# A nanobody against an HTH cro/C1-type domain-containing protein

The starting design was a 126-residue nanobody (VHH) that met its target, an HTH cro/C1-type domain-containing protein, through CDR2 and CDR3.

Target sequence: MNTLGKKIRLLRHQNGWSQEDVAKRLDISIPAFSKIETGITDINLSRLEQIAKLFNLSIIQLLTYNDTEEQEKYISDLETSNKKLRERESEIIALQKKIIDLFDELRQSKVLS

Starting nanobody: QVQLQESGGGLVQAGGSLRLSCAASERLYSLNAMGWFRQGPGKEREFAAAIFMANDNTYYADSVKGRFTISRDNDKNTVYLQMNSLKPDDTAVYYCAATKRLGLSIVTKESDYAYWGQGTQVTVSS

Predicted starting complex, target first:
Amino acid sequence: MNTLGKKIRLLRHQNGWSQEDVAKRLDISIPAFSKIETGITDINLSRLEQIAKLFNLSIIQLLTYNDTEEQEKYISDLETSNKKLRERESEIIALQKKIIDLFDELRQSKVLS
Amino acid sequence: QVQLQESGGGLVQAGGSLRLSCAASERLYSLNAMGWFRQGPGKEREFAAAIFMANDNTYYADSVKGRFTISRDNDKNTVYLQMNSLKPDDTAVYYCAATKRLGLSIVTKESDYAYWGQGTQVTVSS
Repeated sequence: MNTLGKKIRLLRHQNGWSQEDVAKRLDISIPAFSKIETGITDINLSRLEQIAKLFNLSIIQLLTYNDTEEQEKYISDLETSNKKLRERESEIIALQKKIIDLFDELRQSKVLS
Repeated sequence: QVQLQESGGGLVQAGGSLRLSCAASERLYSLNAMGWFRQGPGKEREFAAAIFMANDNTYYADSVKGRFTISRDNDKNTVYLQMNSLKPDDTAVYYCAATKRLGLSIVTKESDYAYWGQGTQVTVSS
């Protein structure tokens, strides 16, 4: 889960903005904005609303930004890995059976001969 | 895949009004923004107006500001462009566009939009 500061930084980068660009839009100093991104400064609801509006998001969308997508990617990666593991397990079992069958065929051939 | 269908184009006298509609194949709340672009005879396609679904924030090209109004009806999955005080220079094919990409502060470029309608012709006679 990304911190609110990290989410704001991602949104700023998506829009091609510097910290100065956002600070001007929020009518605060550059150091004050930098502290918001690093999580050093708590922000009140009014500031949260300002930031959400700047990026055309609801407050809920801002607070959950990149969380659902990141979570979905993680779950999808896990499912893909599990599927590949099950496929390889099945291949191993099938190959083991073939080896056993080939040894039985070889043993039967030697006994007959 | 979002499908967009424009309607409401036609012929209108200068000074008149026309309302364009754009019906989306998905609920509007699943989109981030919708907008209108236009392409006049011999011109490149240009931005006209946009609306964000989260906050109804709107943007207009300078050439249409004060005359065009973008709005939406969530129940009908439709965005509207009300065009007033029309001028011959407003003659164009009008295209509806949509994007799902969140966190955009401005959506005035064609590259911001992933889904496009076929266009509807608006002709303003002098």

Positions are numbered sequentially along each chain, with no antibody numbering scheme. In the binder's CDR2, F52 rested against target N56, N55 and N57 hydrogen-bonded to that same residue, and A54 lay against target L57. CDR3 residues 101 to 105 ran past the target's helical Q14 and N15 and its loop residues W17, N56, L57 and Y65, making many of their hydrogen bonds through the backbone.

All structures and binding outcomes here were computed, and none has been checked by experiment. Each step was made on the best design so far and compared with it.

## CDR3 along target Q14, N15 and W17

Step 1 was S105→R/I106→L. Binder S105 lay against target W17, with backbone hydrogen bonds to target N15 and N56 and a side-chain bond to N15, while I106 had no lasting contact. The predicted verdict was destabilizing for binding, and the pair was dropped. R105 kept the backbone bonds and the W17 contact but lost the side-chain bond and brought a positive charge near target R25. Repulsion may have contributed, although L106, still away from the target, was not tested separately.

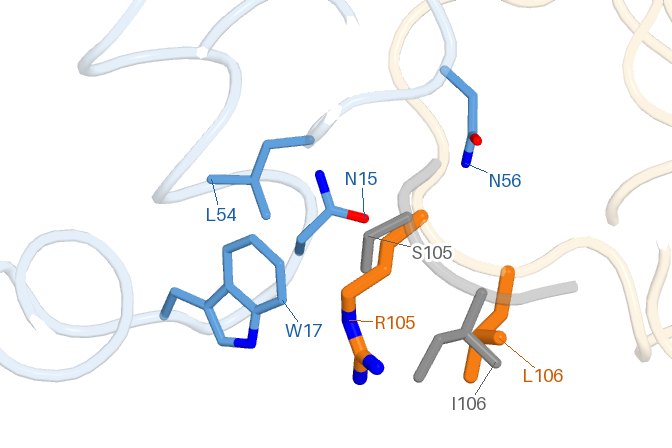
S105→R/I106→L near target N15, W17, L54 and N56, with old side chains in gray, new ones in orange and target residues in blue. Each close-up shows one of several predicted models, with close polar atoms joined by dashes; the description keeps to bonds found in a majority of the models.

Step 2 combined M53→F/L104→N. Binder M53, in CDR2, made no regular contact, while L104 leaned on target Q14 and bonded through its backbone to target N56. In this binder, the pair boosted predicted binding and was carried forward. F53 stayed clear of the target, and N104 kept the backbone bond while adding a hydrogen bond to Q14. An amide is a natural partner for glutamine, which could explain the gain, though an indirect effect of F53 could not be excluded.

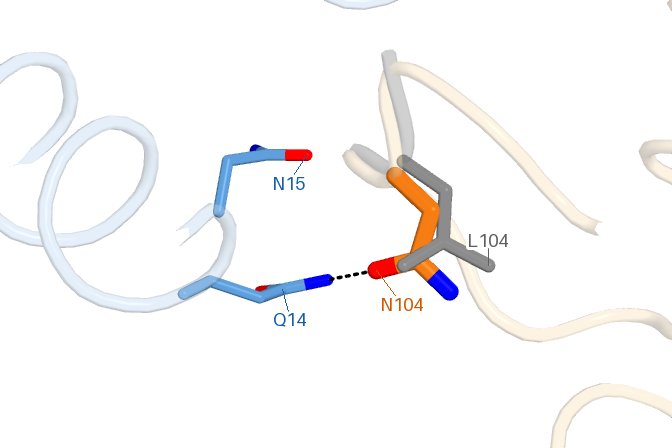
L104→N beside target Q14 and N15.

Step 3 tried R101→K, at a binder position that by now only grazed target Q14. Introducing lysine left the predicted affinity about the same, and arginine stayed. K101 brushed Q14 just as lightly, suggesting that either long, positive side chain could serve at this edge.

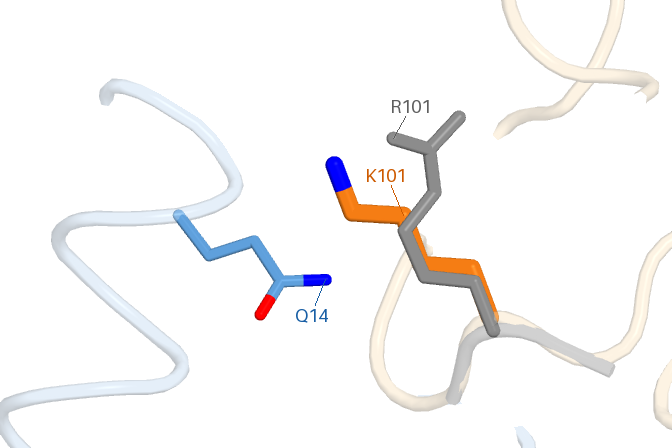
R101→K beside target Q14.

Step 4 was S105→V/I106→R. Binder S105 still bonded to target N15 and N56 beside W17, and I106 lightly brushed N15. The variant was predicted to be strongly destabilizing for binding and was discarded. It could not be placed reliably on the target, so no new contacts could be read. A branched valine might have crowded the backbone bonds, but the added arginine could also have been responsible.

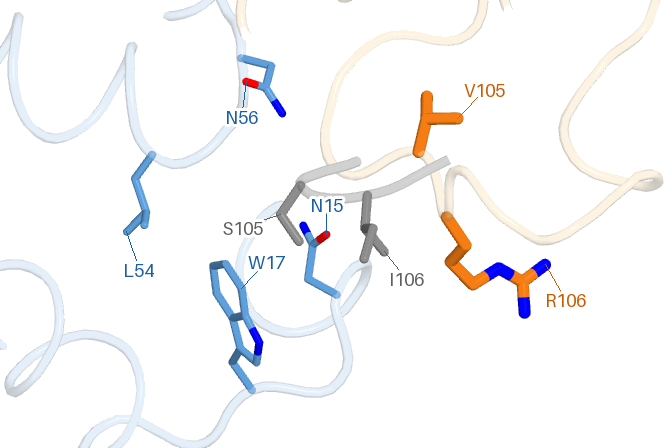
S105→V/I106→R laid onto the earlier design's pose, with target N15, W17, L54 and N56.

## CDR2 and CDR3 on either side of target N56

Step 5 paired N55→E/G103→S. Binder N55 hydrogen-bonded to target N56, and the backbone of G103 to target N15. Together the replacements sharply reduced predicted binding and were not kept. The model found no dependable arrangement for the complex. Glutamate cannot donate a hydrogen bond as asparagine can, and serine needs more room than glycine, so either might have disturbed the fit.

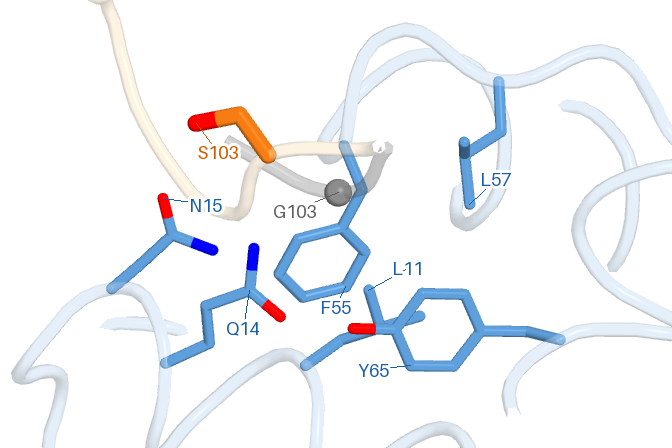
G103→S laid onto the earlier design's pose, among target L11, Q14, N15, F55, L57 and Y65.

Step 6 was N57→D/N104→L. Binder N57 hydrogen-bonded to target N56, while N104 bonded to target Q14 and, by its backbone, to N56. Introducing the pair lowered the predicted affinity greatly, so both asparagines stayed. D57 traded its bond to N56 for a salt bridge with target K53. L104 kept only the backbone bond, and the backbone of binder G103 picked up Q14. The new contacts apparently did not make up for the lost amide bonds, though the blame could not be divided between the replacements.

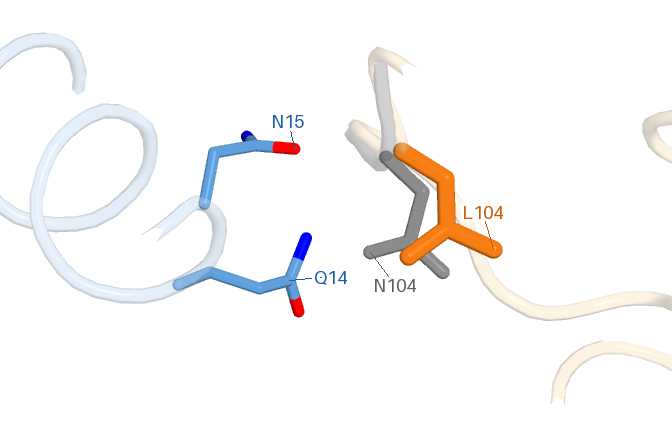
N104→L beside target Q14 and N15.

## The CDR3 segment between target L57 and W17

Step 7 made S105→A alone, replacing the binder serine that sat against target W17, offered its hydroxyl to target N15 and bonded through its backbone to N15 and N56. The computed verdict was stabilizing for binding, and alanine was carried forward. A105 retained the backbone bonds and the W17 contact. The hydroxyl's bond was therefore dispensable, and a small nonpolar group probably suited the neighboring tryptophan better. This also made the lost side-chain bond an unlikely explanation for step 1.

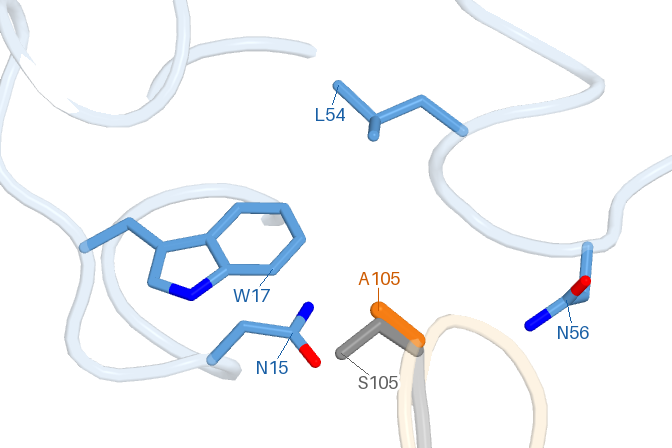
S105→A near target N15, W17, L54 and N56.

Step 8 was L102→Y/A105→V. Binder L102 nestled against target L57 and Q61, with a backbone bond to target Q14, while A105 lay beside W17 and bonded to target N15 and N56. In this binder, the pair cut predicted binding heavily and was set aside. Y102 had the same partners as leucine, and V105 kept alanine's contacts while also pressing against target N15 and F55. No lost contact explained the result. The extra bulk at either position may have strained the fit.

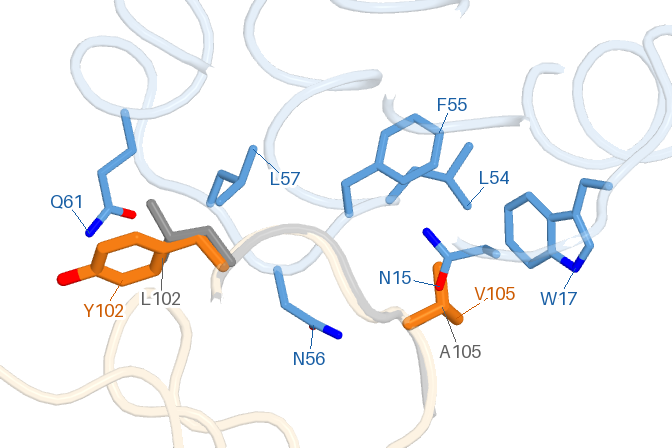
L102→Y/A105→V with the old binder laid onto the new pose, near target N15, W17, F55, N56, L57 and Q61.

## The target's K53 to L57 stretch and the binder loops facing it

Step 9 tested N57→H, changing a binder residue that hydrogen-bonded to target N56. Introducing histidine lowered the predicted affinity steeply, and it was not adopted. No trustworthy pose emerged. Histidine can form hydrogen bonds, but its ring may not have matched the reach and geometry of the amide, a reading that would also fit the loss of this bond with aspartate in step 6.

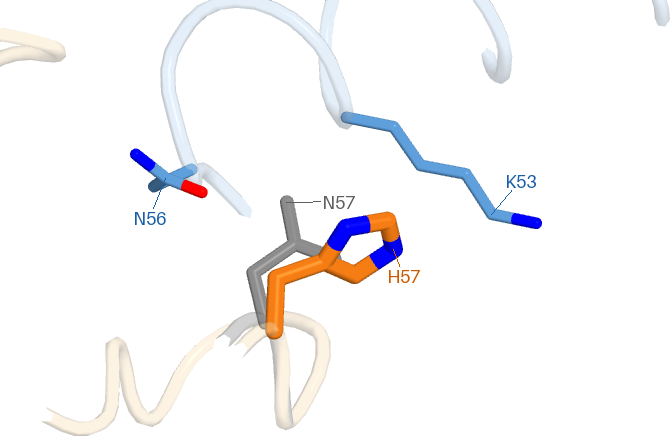
N57→H laid onto the earlier design's pose, beside target K53 and N56.

Step 10 was G103→W, where the binder's backbone bonded to target N15. The change was predicted to be severely destabilizing for binding, so glycine remained. The variant had no convincing placement on the target. Tryptophan probably could not fit where the loop ran so close to the surface, or could not adopt a backbone shape open to glycine.

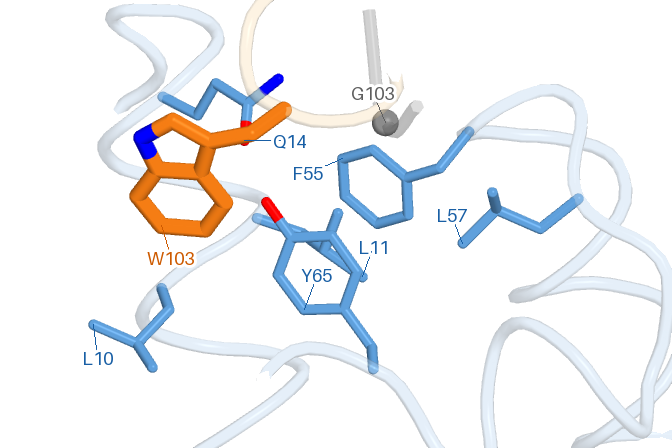
G103→W laid onto the earlier design's pose, among target L10, L11, Q14, F55, L57 and Y65.

Step 11 combined N32→D/N55→E. Binder N32, in CDR1, skimmed target N56, to which binder N55 was hydrogen-bonded. In this binder, the pair greatly reduced predicted binding and was dropped. The model could not settle on a binding mode. Both replacements put a negative charge where a neutral amide had faced N56, which may have been poorly tolerated. E55 had also appeared in step 5, but never alone.

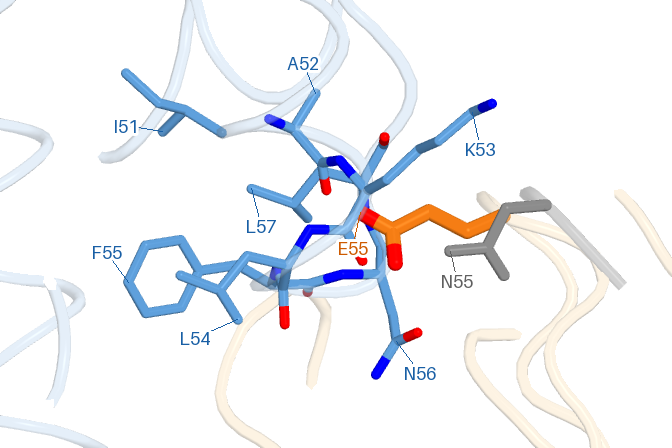
N55→E laid onto the earlier design's pose, near target K53, L54, F55, N56 and L57.

Step 12 tried F52→H, at the binder ring that rested against target N56. Introducing histidine brought a large drop in predicted affinity, and phenylalanine stayed. The position of the variant on the target was too uncertain to yield contacts. A smaller, more polar ring may have covered N56 less well or given less support to CDR2.

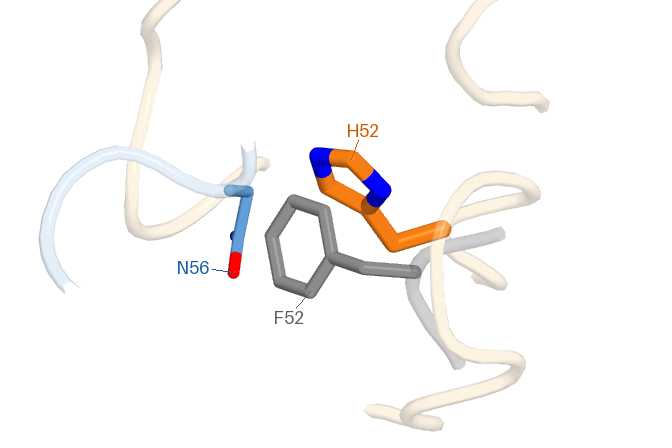
F52→H beside target N56.

Step 13 was Y29→L/Y59→L. Binder Y29, in CDR1, had no persistent target contact, and Y59, in CDR2, only just reached target N56. The predicted verdict was stabilizing for binding, and both leucines were carried forward. Neither made steady contact with the target, so the contacts did not explain the gain. An effect on loop shape was possible, but could not be assigned to either position.

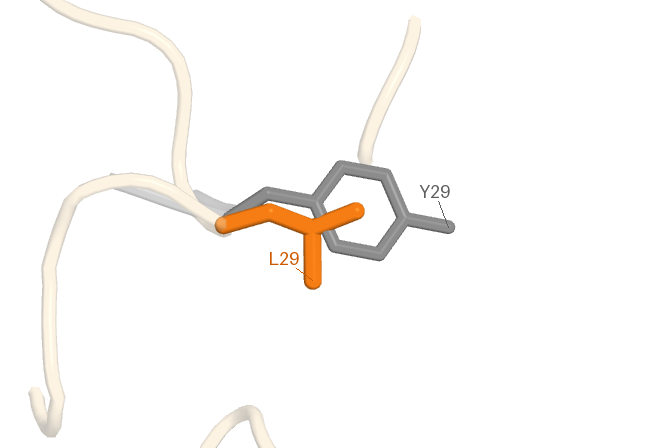
Y29→L, with no target residue close enough to be drawn.

## The CDR3 backbone against target Q14 and N15

Step 14 paired G103→I/A105→E. Both binder residues made backbone bonds to target N15, and A105 also bonded to target N56 and touched W17. In this binder, the pair weakened predicted binding drastically and was discarded. No reliable complex was obtained. Both small residues had become much larger, and one had gained a charge, so either might have kept the backbone from approaching the target.

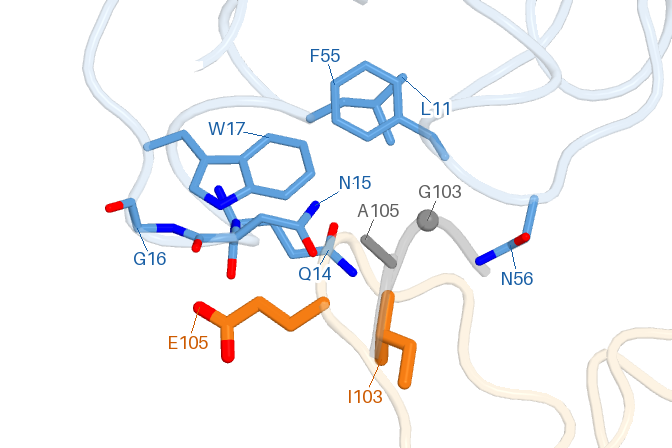
G103→I/A105→E laid onto the earlier design's pose, near target L11, Q14, N15, W17, F55 and N56.

Step 15 made N104→V alone, replacing the binder amide that bonded to target Q14 at a position whose backbone held target N56. Introducing valine lowered the predicted affinity, and asparagine was retained. V104 kept the backbone bond but lost the bond to Q14, which the backbone of G103 took up, as in step 6. This isolated replacement supported the inference from steps 2 and 6 that a polar partner for Q14 suited position 104 better than a hydrophobic side chain.

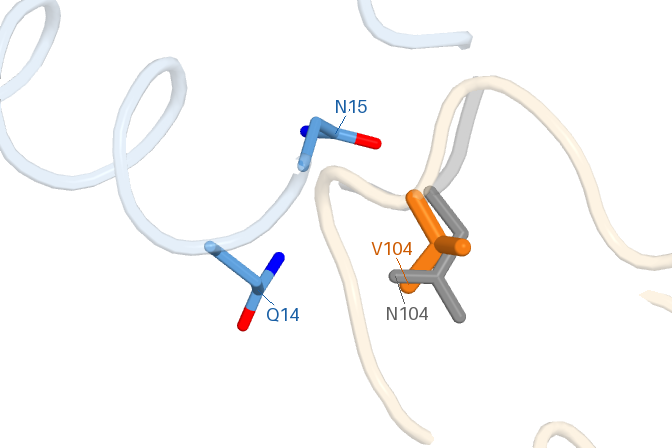
N104→V beside target Q14 and N15.

Step 16 was N55→G/G103→A. Binder N55 hydrogen-bonded to target N56, and the G103 backbone to target N15. The pair was computed to be strongly destabilizing for binding and was not kept. Its pose could not be established with confidence. Even a methyl group might have been too much at 103, but removing the amide at 55 was an equally plausible cause.

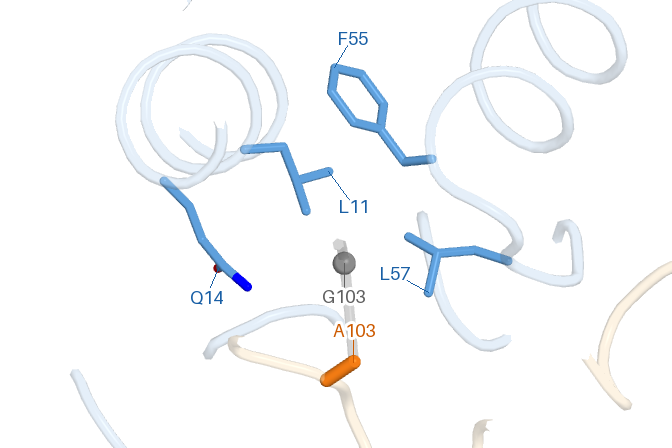
G103→A laid onto the earlier design's pose, among target L11, Q14, F55 and L57.

## The complex and the target's preferences

The best design overall came from step 13 and carried Y29→L/M53→F/Y59→L/L104→N/S105→A. Its predicted binding was far better than that of the start, although the modelled interface was only moderately confident.

Final nanobody: QVQLQESGGGLVQAGGSLRLSCAASERLLSLNAMGWFRQGPGKEREFAAAIFFANDNTLYADSVKGRFTISRDNDKNTVYLQMNSLKPDDTAVYYCAATKRLGNAIVTKESDYAYWGQGTQVTVSS

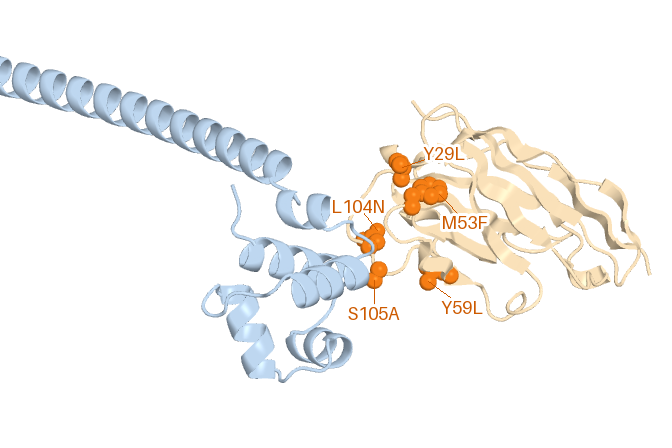
The whole final complex, with the target in pale blue, the binder in pale orange and side chains that differ from the start as orange spheres.

The predictions favored a binder that surrounded target N56 with CDR2 and laid the CDR3 backbone closely along target Q14, N15 and N56. In CDR2, that meant phenylalanine at 52 and neutral amides at 55 and 57, with A54, never varied, against target L57. Histidine at 52 or 57 was strongly disfavored even alone. Variants with acidic residues at 32, 55 or 57 also fared badly, despite a salt bridge in one case, though each carried a second replacement.

In CDR3, the predictions favored leucine at 102 against target L57 and Q61, glycine at 103, asparagine at 104 to pair with target Q14, and alanine at 105 beside target W17. Every variant that replaced G103 did far worse, though only tryptophan was tested alone. Position 101 accepted arginine or lysine, and the replacements at 29, 53 and 59 came in favorable pairs without touching the target steadily. On this computed evidence, the main things to avoid were a side chain at 103, a hydrophobic residue at 104, loss of the CDR2 amides and, judging only from paired replacements, added bulk or charge at 105.